Nanobody mutations against a Nitrososphaerota acylphosphatase

The target was acylphosphatase from Nitrososphaerota: MNARLIITGNVQGVGFRAFVRNRAIKNNITGWVKNLDDGSVEALLSGSQENLDKLIEITRRGTPWSKVSDVVVTYSEDQKEYSLFEIIS

Starting nanobody, numbered sequentially along its chain: QVQLVESGGGVVQPGRSLRLSCAASGFTISSYLTGWYRQAPGKQRELVASIDANDDSTYYADSVKGRFTISRDNSKNTMYLQMNSLKPEDTAVYYCAKLLGDYYGEDDIVWGQGTQVTVSS

Predicted complex (target, then binder):
């Protein structure tokens, strides 16, 4: 199961992508995360629905160094699989 | 032992510039999210600027955008804050901080001792 996230707020330059990557690994989630030119962060998450929902809630809370304004989630049954979780450009 | 030592603070007139330095020891500064906070009297400590480990992406508070520039010199293991067009509201104690490493949520923030910046006519 895949989920695509668009995360807005003060989320670039504050270690947010590394935070997402580390939590994805802990929750057996593969995919990627990247900064977008408009200041938001995009992530593609692949894993069980239970683990995806857990990570999405973690990202809504964010970190003390970031301010998450919104997380837009689009679920997909698209079966593209990823072997790792990467920070991409 | 992880340490951060700030320098470069002082008393300056409005419109002038200062460059703060943060010398790091006990860790590689480019491997962590690091940044500058400030605390004015009677206010909470606020994040002013930060620089990410991954691709040197930066963050600036709206109050300093266009006036302040964060940077690193990795050969000196040192972070800088160039503060241009200083205003009286920039008066504060400025702290550098080691914020994040490879794992979030388990590392404490490491603070420097702070350097005073005073902008007055």
């Amino acid at each position: 199961m895949n989920a695509r996230l668009i995360i807005t707020g003060n989320v670039q330059g504050v270690g947010f992508r590394a935070f997402v990557r580390n939590r994805a690994i802990k929750n057996n989630i593969t995919g990627w995360v990247k900064n977008l030119d408009d200041g938001s962060v995009e992530a593609l998450l692949s894993g069980s629905q239970e683990n995806l929902d857990k990570l999405i809630e973690i990202t809504r809370r964010g970190t003390p160094w970031s301010k998450v304004s919104d997380v837009v989630v689009t679920y997909s049954e698209d079966q593209k699989e990823y072997s790792l979780f990467e920070i991409i450009s | 032992q992880v340490q951060l030592v700030e320098s470069g603070g002082g008393v300056v007139q409005p419109g002038r510039s200062l460059r703060l330095s943060c010398a790091a020891s006990g860790f590689t500064i480019s491997s962590y999210l690091t940044g500058w906070y400030r605390q004015a009297p009677g206010k909470q400590r606020e994040l002013v600027a930060s620089i990410d480990a991954n691709d040197d992406s930066t963050y600036y508070a709206d109050s300093v955008k266009g006036r302040f520039t964060i940077s690193r010199d990795n050969s000196k293991n040192t972070m800088y804050l160039q503060m241009n067009s200083l205003k009286p509201e920039d008066t504060a104690v400025y702290y550098c901080a080691k914020l994040l490493g490879d794992y979030y949520g388990e590392d404490d923030i490491v603070w420097g001792q702070g350097t005073q910046v005073t902008v007055s006519s």

Every structure and every gain, loss or unchanged result described here was computed rather than measured.

Trial 1. Following I51E in CDR2 and L100Y and Y103F in CDR3, the binder was predicted to bind more weakly than the starting design. Binder I51 had only grazed target G13, L100 had grazed target W65, and Y103 had no stable partner. The variant could not be placed reliably, and those faint contacts did not explain the loss. The start remained the working design.

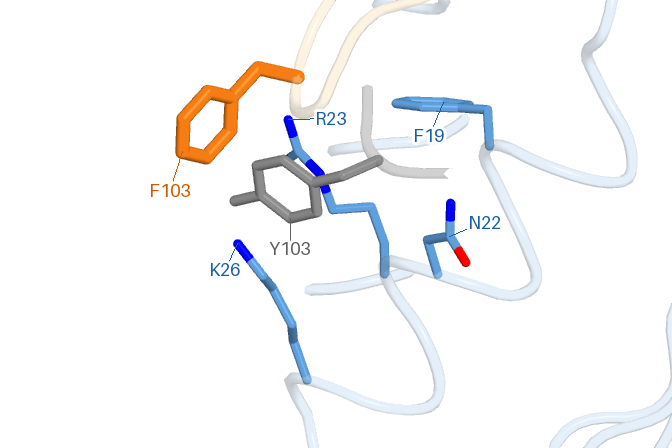
Y103F overlaid on the earlier pose near target F19, N22, R23 and K26, with the old side chain gray, the new one orange and target residues blue. The close-ups each come from a single predicted structure, whose polar contacts are dashed; only those that persist from model to model count as bonds in the text.

Trial 2. Given L100Y and Y104M, the binder was expected to bind about as well as the working design. Binder Y104 had rested against target F19 and T63, whereas the flexible methionine lay against target R23. Y100 found no lasting contact. The aromatic packing at 104 therefore seemed replaceable, though neither mutation was kept.

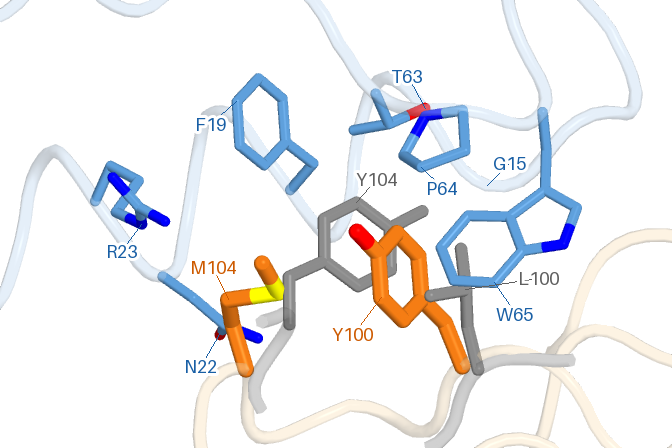
Y104M and L100Y with target F19, R23, T63 and W65.

Trial 3. Per the model, binding after S57R and Y103D moved downward. Binder S57 had hydrogen-bonded to target R17 and N35, while Y103 had no regular contact. An arginine beside target R17 could bring like charges together, but the variant gave no dependable structure in which to check this. It was set aside.

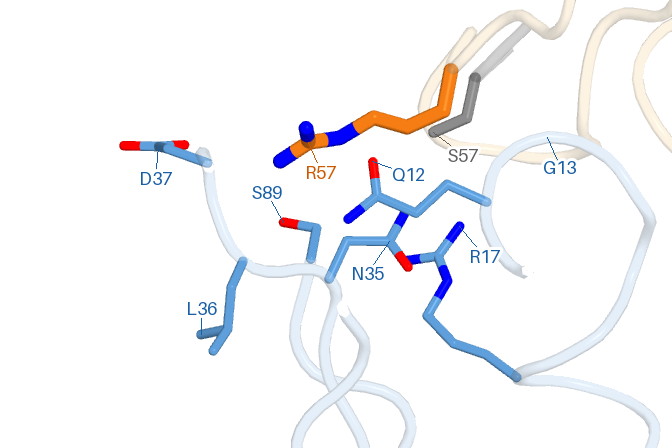
S57R with target Q12, R17, N35 and D37.

Trial 4. In our computational screen, N54K, D55Q and L99Y were predicted to weaken binding. Binder N54 had brushed target R17, A18 and I87, D55 had formed a salt bridge with target R17, and L99 had leaned on target W65. The new arrangement was uncertain. Removing an acid and adding a lysine near the arginine may have hurt, as may the extra bulk at 99. None was retained.

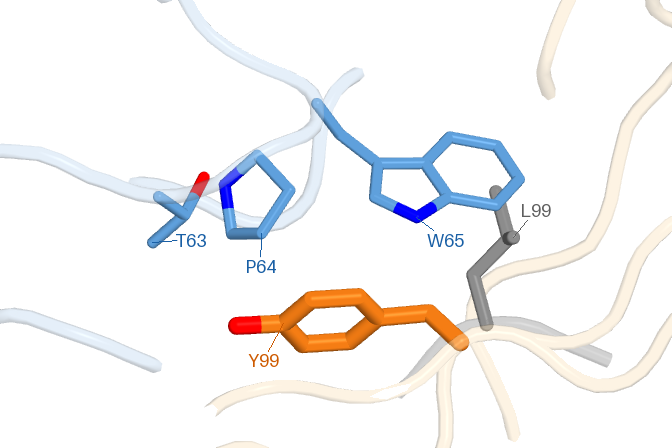
L99Y with target T63, P64 and W65.

Trial 5. Following S50E, L99Q and Y103H, predicted binding was weaker, and the working design stood. Binder S50 had hydrogen-bonded to the backbone of target G13, a spot that might not accommodate a longer, charged glutamate. L99Q put a polar amide where leucine had met target W65. With no reliable placement, neither effect could be separated from the change at 103.

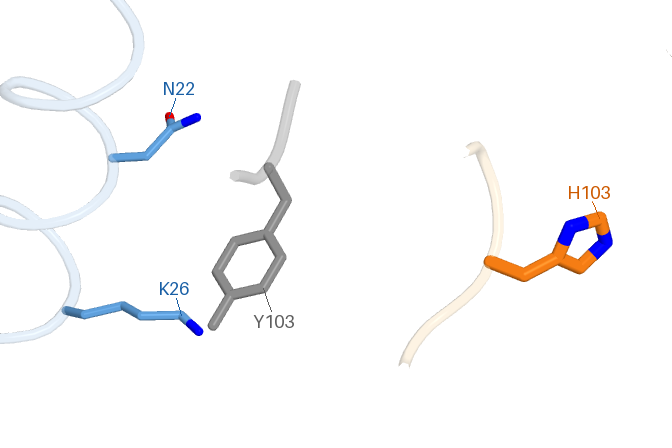
Y103H overlaid on the earlier pose near target N22 and K26.

Trial 6. With S57Y and Y104L, the binder was expected to bind better. Position 57 traded serine's hydrogen bonds for tyrosine packing against target Q12 and N35. Position 104 left target F19 and T63 and made a backbone hydrogen bond to target N22. Binder D52 also gained a hydrogen bond to the target G13 backbone. CDR2 may have seated more snugly, although neither mutation was isolated. Both entered the working design.

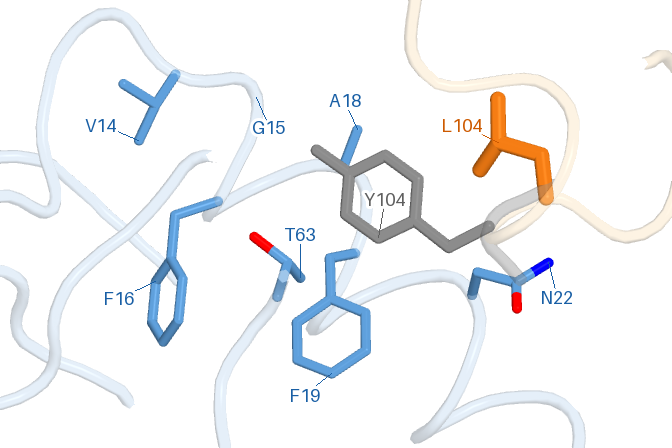
Y104L with target A18, F19, N22 and T63.

Trial 7. Per the model, binding after D55Y and L104Y fell sharply relative to the working design. D55Y removed an acid paired with target R17, and L104Y restored tyrosine where the binder backbone had bonded to target N22. No trustworthy complex emerged, and the pair was dropped. Since the starting design had accommodated Y104, the lost salt bridge was the likelier cause.

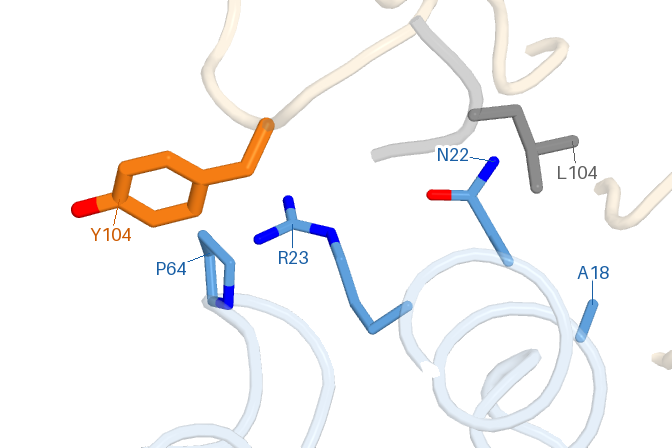
L104Y overlaid on the earlier pose near target A18, N22, R23 and P64.

Trial 8. In our screen, L100D and Y103D were predicted to leave binding about unchanged. Binder L100 had touched target G15 and W65, and the aspartate kept neither contact. Position 103 exchanged packing against target P64 and W65 for a salt bridge with target K26, while binder L104 picked up target F19. CDR3 seemed able to offset lost contacts with new ones. The mutations were not carried forward.

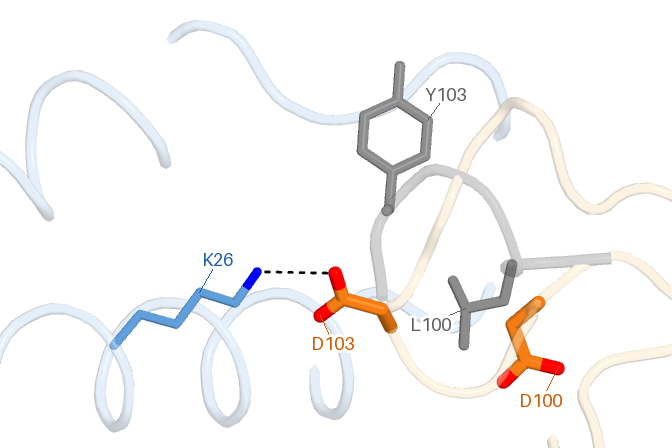
Y103D and L100D with target K26, the old binder overlaid on the new pose.

Trial 9. Following S50P and Y103Q, the binder was predicted to bind far more weakly. Proline lacks the hydroxyl available to S50 for its bond to the target G13 backbone, and it can distort a strand. Glutamine removed the ring that had lain against target P64 and W65. The rejected variant had no clear placement, but the tolerance of aspartate at 103 in trial 8 pointed toward S50P.

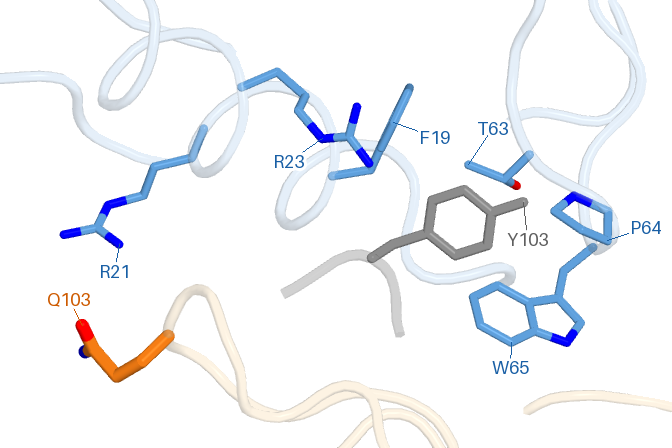
Y103Q overlaid on the earlier pose near target F19, R23, P64 and W65.

Trial 10. Given L33I in CDR1 and Y57Q, the binder was expected to bind much worse. Binder L33 had nestled against target V14, G15 and W65, and Y57 against target Q12 and N35. Isoleucine branches closer to the backbone than leucine, and glutamine lacks tyrosine's broad face, so either might have spoiled the fit. The new contacts could not be established, and both mutations were discarded.

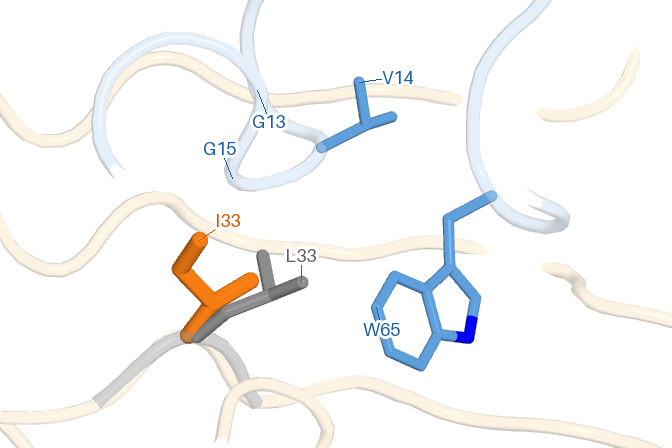
L33I overlaid on the earlier pose near target G13, V14, G15 and W65.

Trial 11. Per the model, binding after L99S and I109M moved sharply upward. Both CDR3 positions contacted target W65 before and after, but that tryptophan now also met binder S50 and the framework residues Y37 and L47. One reading was that the smaller side chain at 99 let the indole settle deeper against the nanobody, though methionine could also have contributed. Both mutations joined the working design.

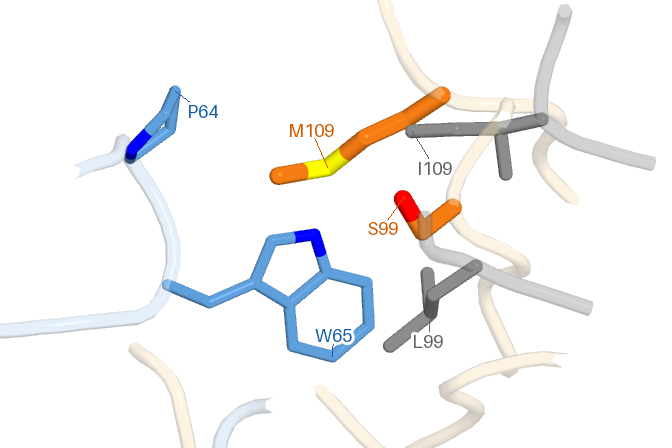
I109M and L99S with target P64 and W65.

Trial 12. In our screen, S30G and L104Y were predicted to make little difference to binding. Position 30 in CDR1 had no persistent contact as either residue. Binder L104 had rested on target R23, whereas tyrosine only skimmed target F19 and N22. Binder Y103 lost target A18 and F19, while Y57 gained target Q12 and the D102 backbone bonded to target N22. These shifts apparently balanced, and the working design was left as it was.

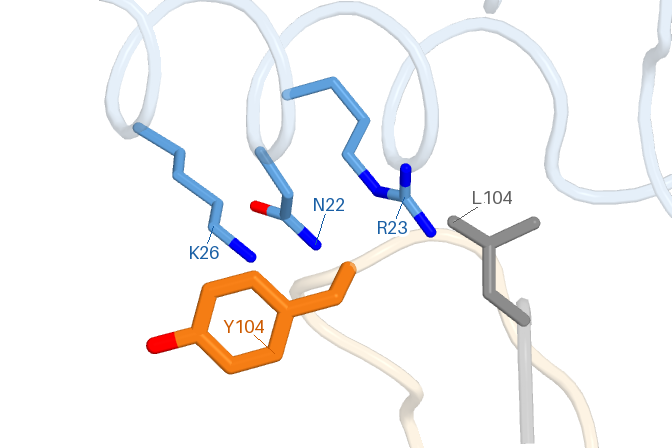
L104Y with target N22, R23 and K26, the old binder overlaid on the new pose.

Trial 13. Following D52T and D55T, computed binding was far weaker. Both binder aspartates had formed salt bridges with target R17, and D52 had also lain against target G13 and hydrogen-bonded to the G13 and G15 backbone. Threonine can hydrogen-bond but carries no charge. The variant could not be positioned with confidence and was dropped, consistent with a need for negative charge opposite the arginine.

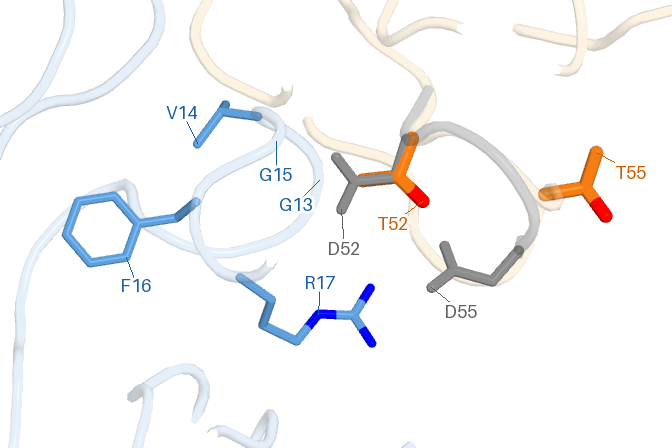
D52T and D55T overlaid on the earlier pose near target G13, G15 and R17.

Trial 14. With L33I and L104K, the binder was expected to bind far worse. L33 had fitted against target V14 and W65, and L104 against target R23, where lysine might be repelled. No dependable structure resulted, and neither mutation was kept. This second large loss involving L33I suggested that leucine's shape mattered, although another mutation accompanied it each time.

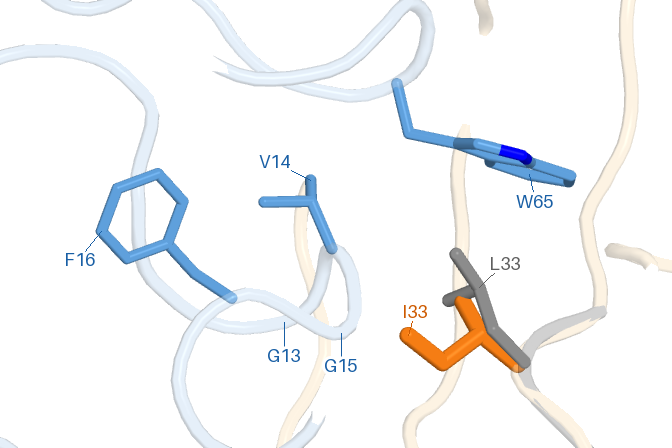
L33I overlaid on the earlier pose near target V14, G15, F16 and W65.

Trial 15. Per the model, binding after D52R and T58R dropped steeply. Binder D52 had engaged both target R17 and the backbone of target G13 and G15, while T58 had only glanced off target Q12 and G13. Reversing the charge at 52 and adding bulk seemed the more probable cause, though the variant's geometry was unresolved. The working design stood.

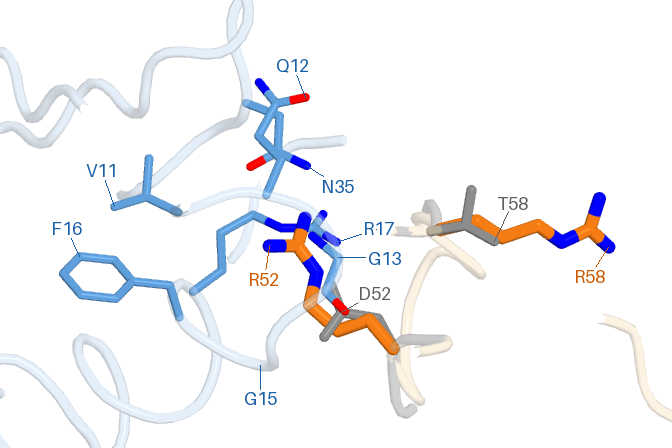
D52R and T58R overlaid on the earlier pose near target Q12, G13, G15 and R17.

Trial 16. In our screen, Y57N and L104W were predicted to weaken binding. Binder Y57 had lain against target R17 and N35, whereas the shorter asparagine scarcely reached them or target G13. Tryptophan at 104 preserved the contact with target R23, but binder Y103 lost target A18. Reduced packing at 57 was a plausible explanation, without excluding a cost from the tryptophan. The pair was not adopted.

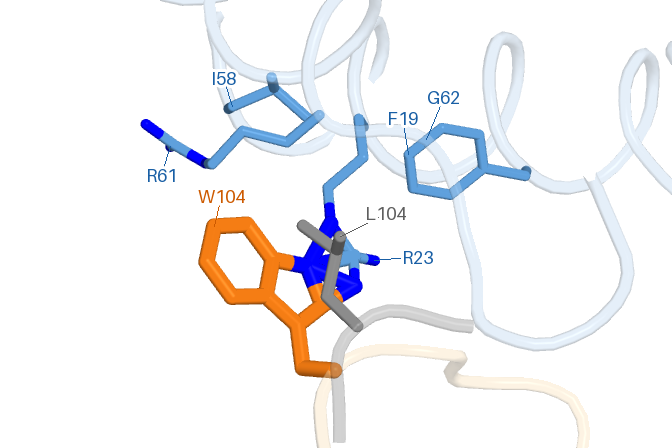
L104W with target F19, R23, I58 and R61.

Trial 17. Following L33N and Y57N, the binder was predicted to bind much more weakly. Small polar amides replaced the leucine against target V14 and W65 and the tyrosine against target R17 and N35. The variant had no reliable binding arrangement and was rejected. The loss exceeded that of trial 16, which shared Y57N, suggesting that position 33 needed a hydrophobic side chain.

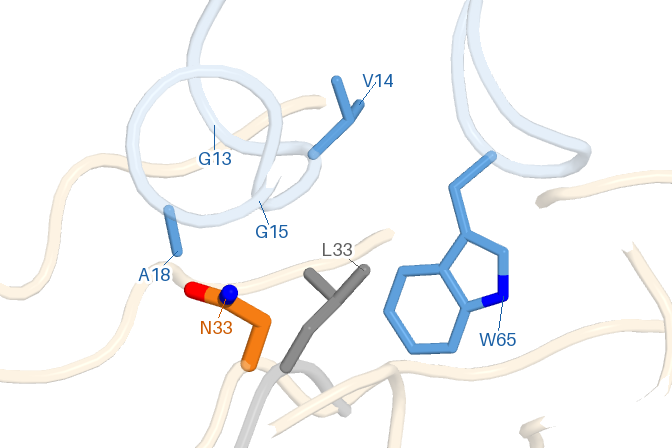
L33N with target V14, G15, A18 and W65.

Trial 18. Given L100K, L104Y and M109I, the binder was expected to bind better. Position 100 had no consistent contact before or after, position 104 lost its contact with target R23, and isoleucine at 109 met target W65 as methionine had. Binder Y103 lost target A18. These contacts did not explain the gain. All three mutations entered the working design, and the return to I109 suggested that L99S had been the more important change in trial 11.

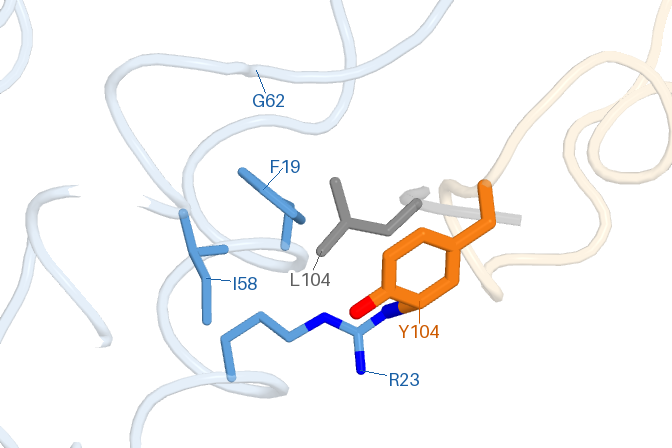
L104Y with target F19, R23, I58 and G62.

Trial 19. Per the model, binding after S50W and D55Y moved far downward. Binder S50 had bonded to the target G13 backbone and touched target W65, and D55 had paired with target R17. Tryptophan probably crowded the small site at 50, while tyrosine removed the charge at 55. The complex was too uncertain to apportion the loss, and neither mutation was kept.

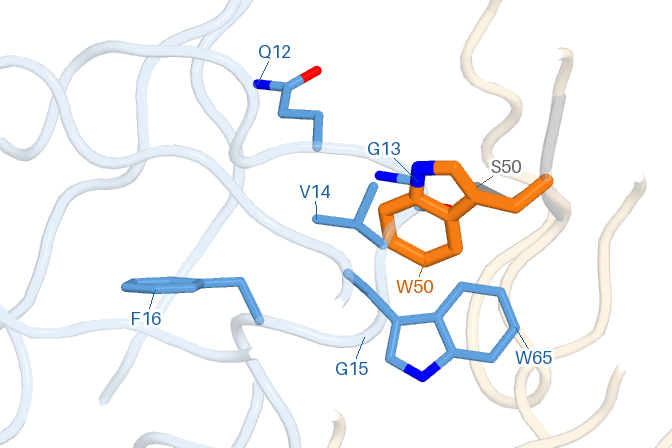
S50W overlaid on the earlier pose near target G13, V14, G15 and W65.

The best design overall came from trial 18. It differed from the start by S57Y, L99S and L100K, had a confidently modelled interface, and was predicted to bind far better.

Final nanobody: QVQLVESGGGVVQPGRSLRLSCAASGFTISSYLTGWYRQAPGKQRELVASIDANDDYTYYADSVKGRFTISRDNSKNTMYLQMNSLKPEDTAVYYCAKSKGDYYGEDDIVWGQGTQVTVSS

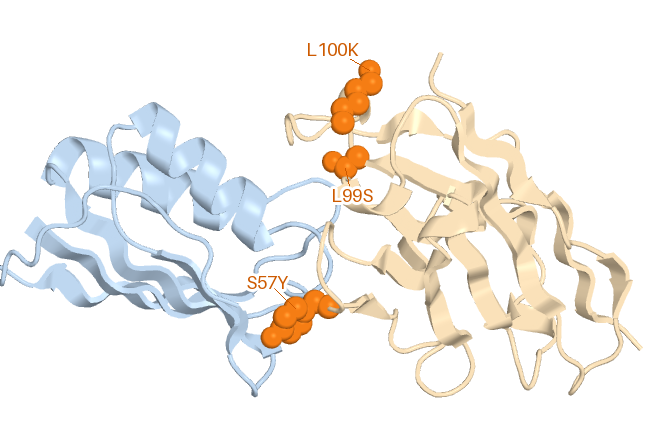
The whole final complex, with the target pale blue, the binder pale orange and the side chains that differ from the start as orange spheres.

The predictions favored a binder that surrounded target W65. In the final design, binder L33, Y37, L47, S50, A97, S99 and I109 lined that tryptophan, and D108 hydrogen-bonded to it. A small serine appeared to suit 99, while either isoleucine or methionine served at 109. Leucine was preferred at 33, where it also met target V14.

The other favored anchor was CDR2 against the target stretch from G13 to R17. It used a small hydrogen-bonding serine at 50, aspartates at 52 and 55 opposite target R17, a tyrosine at 57 against target R17 and N35, and the unvaried Y59 against target N10, G13 and V14. Binder positions 100, 103 and 104 accepted more varied chemistry, although Y103 finished against target F19 and T63, with a hydrogen bond to the target G15 backbone.

Because mutations were always tested in groups, these preferences remained inferences. Taken together, the predictions argued against removing or reversing the negative charges at binder 52 and 55, putting proline, charge or bulk at 50, placing isoleucine or asparagine at 33, using arginine or an amide at 57, and filling 99 with a large side chain.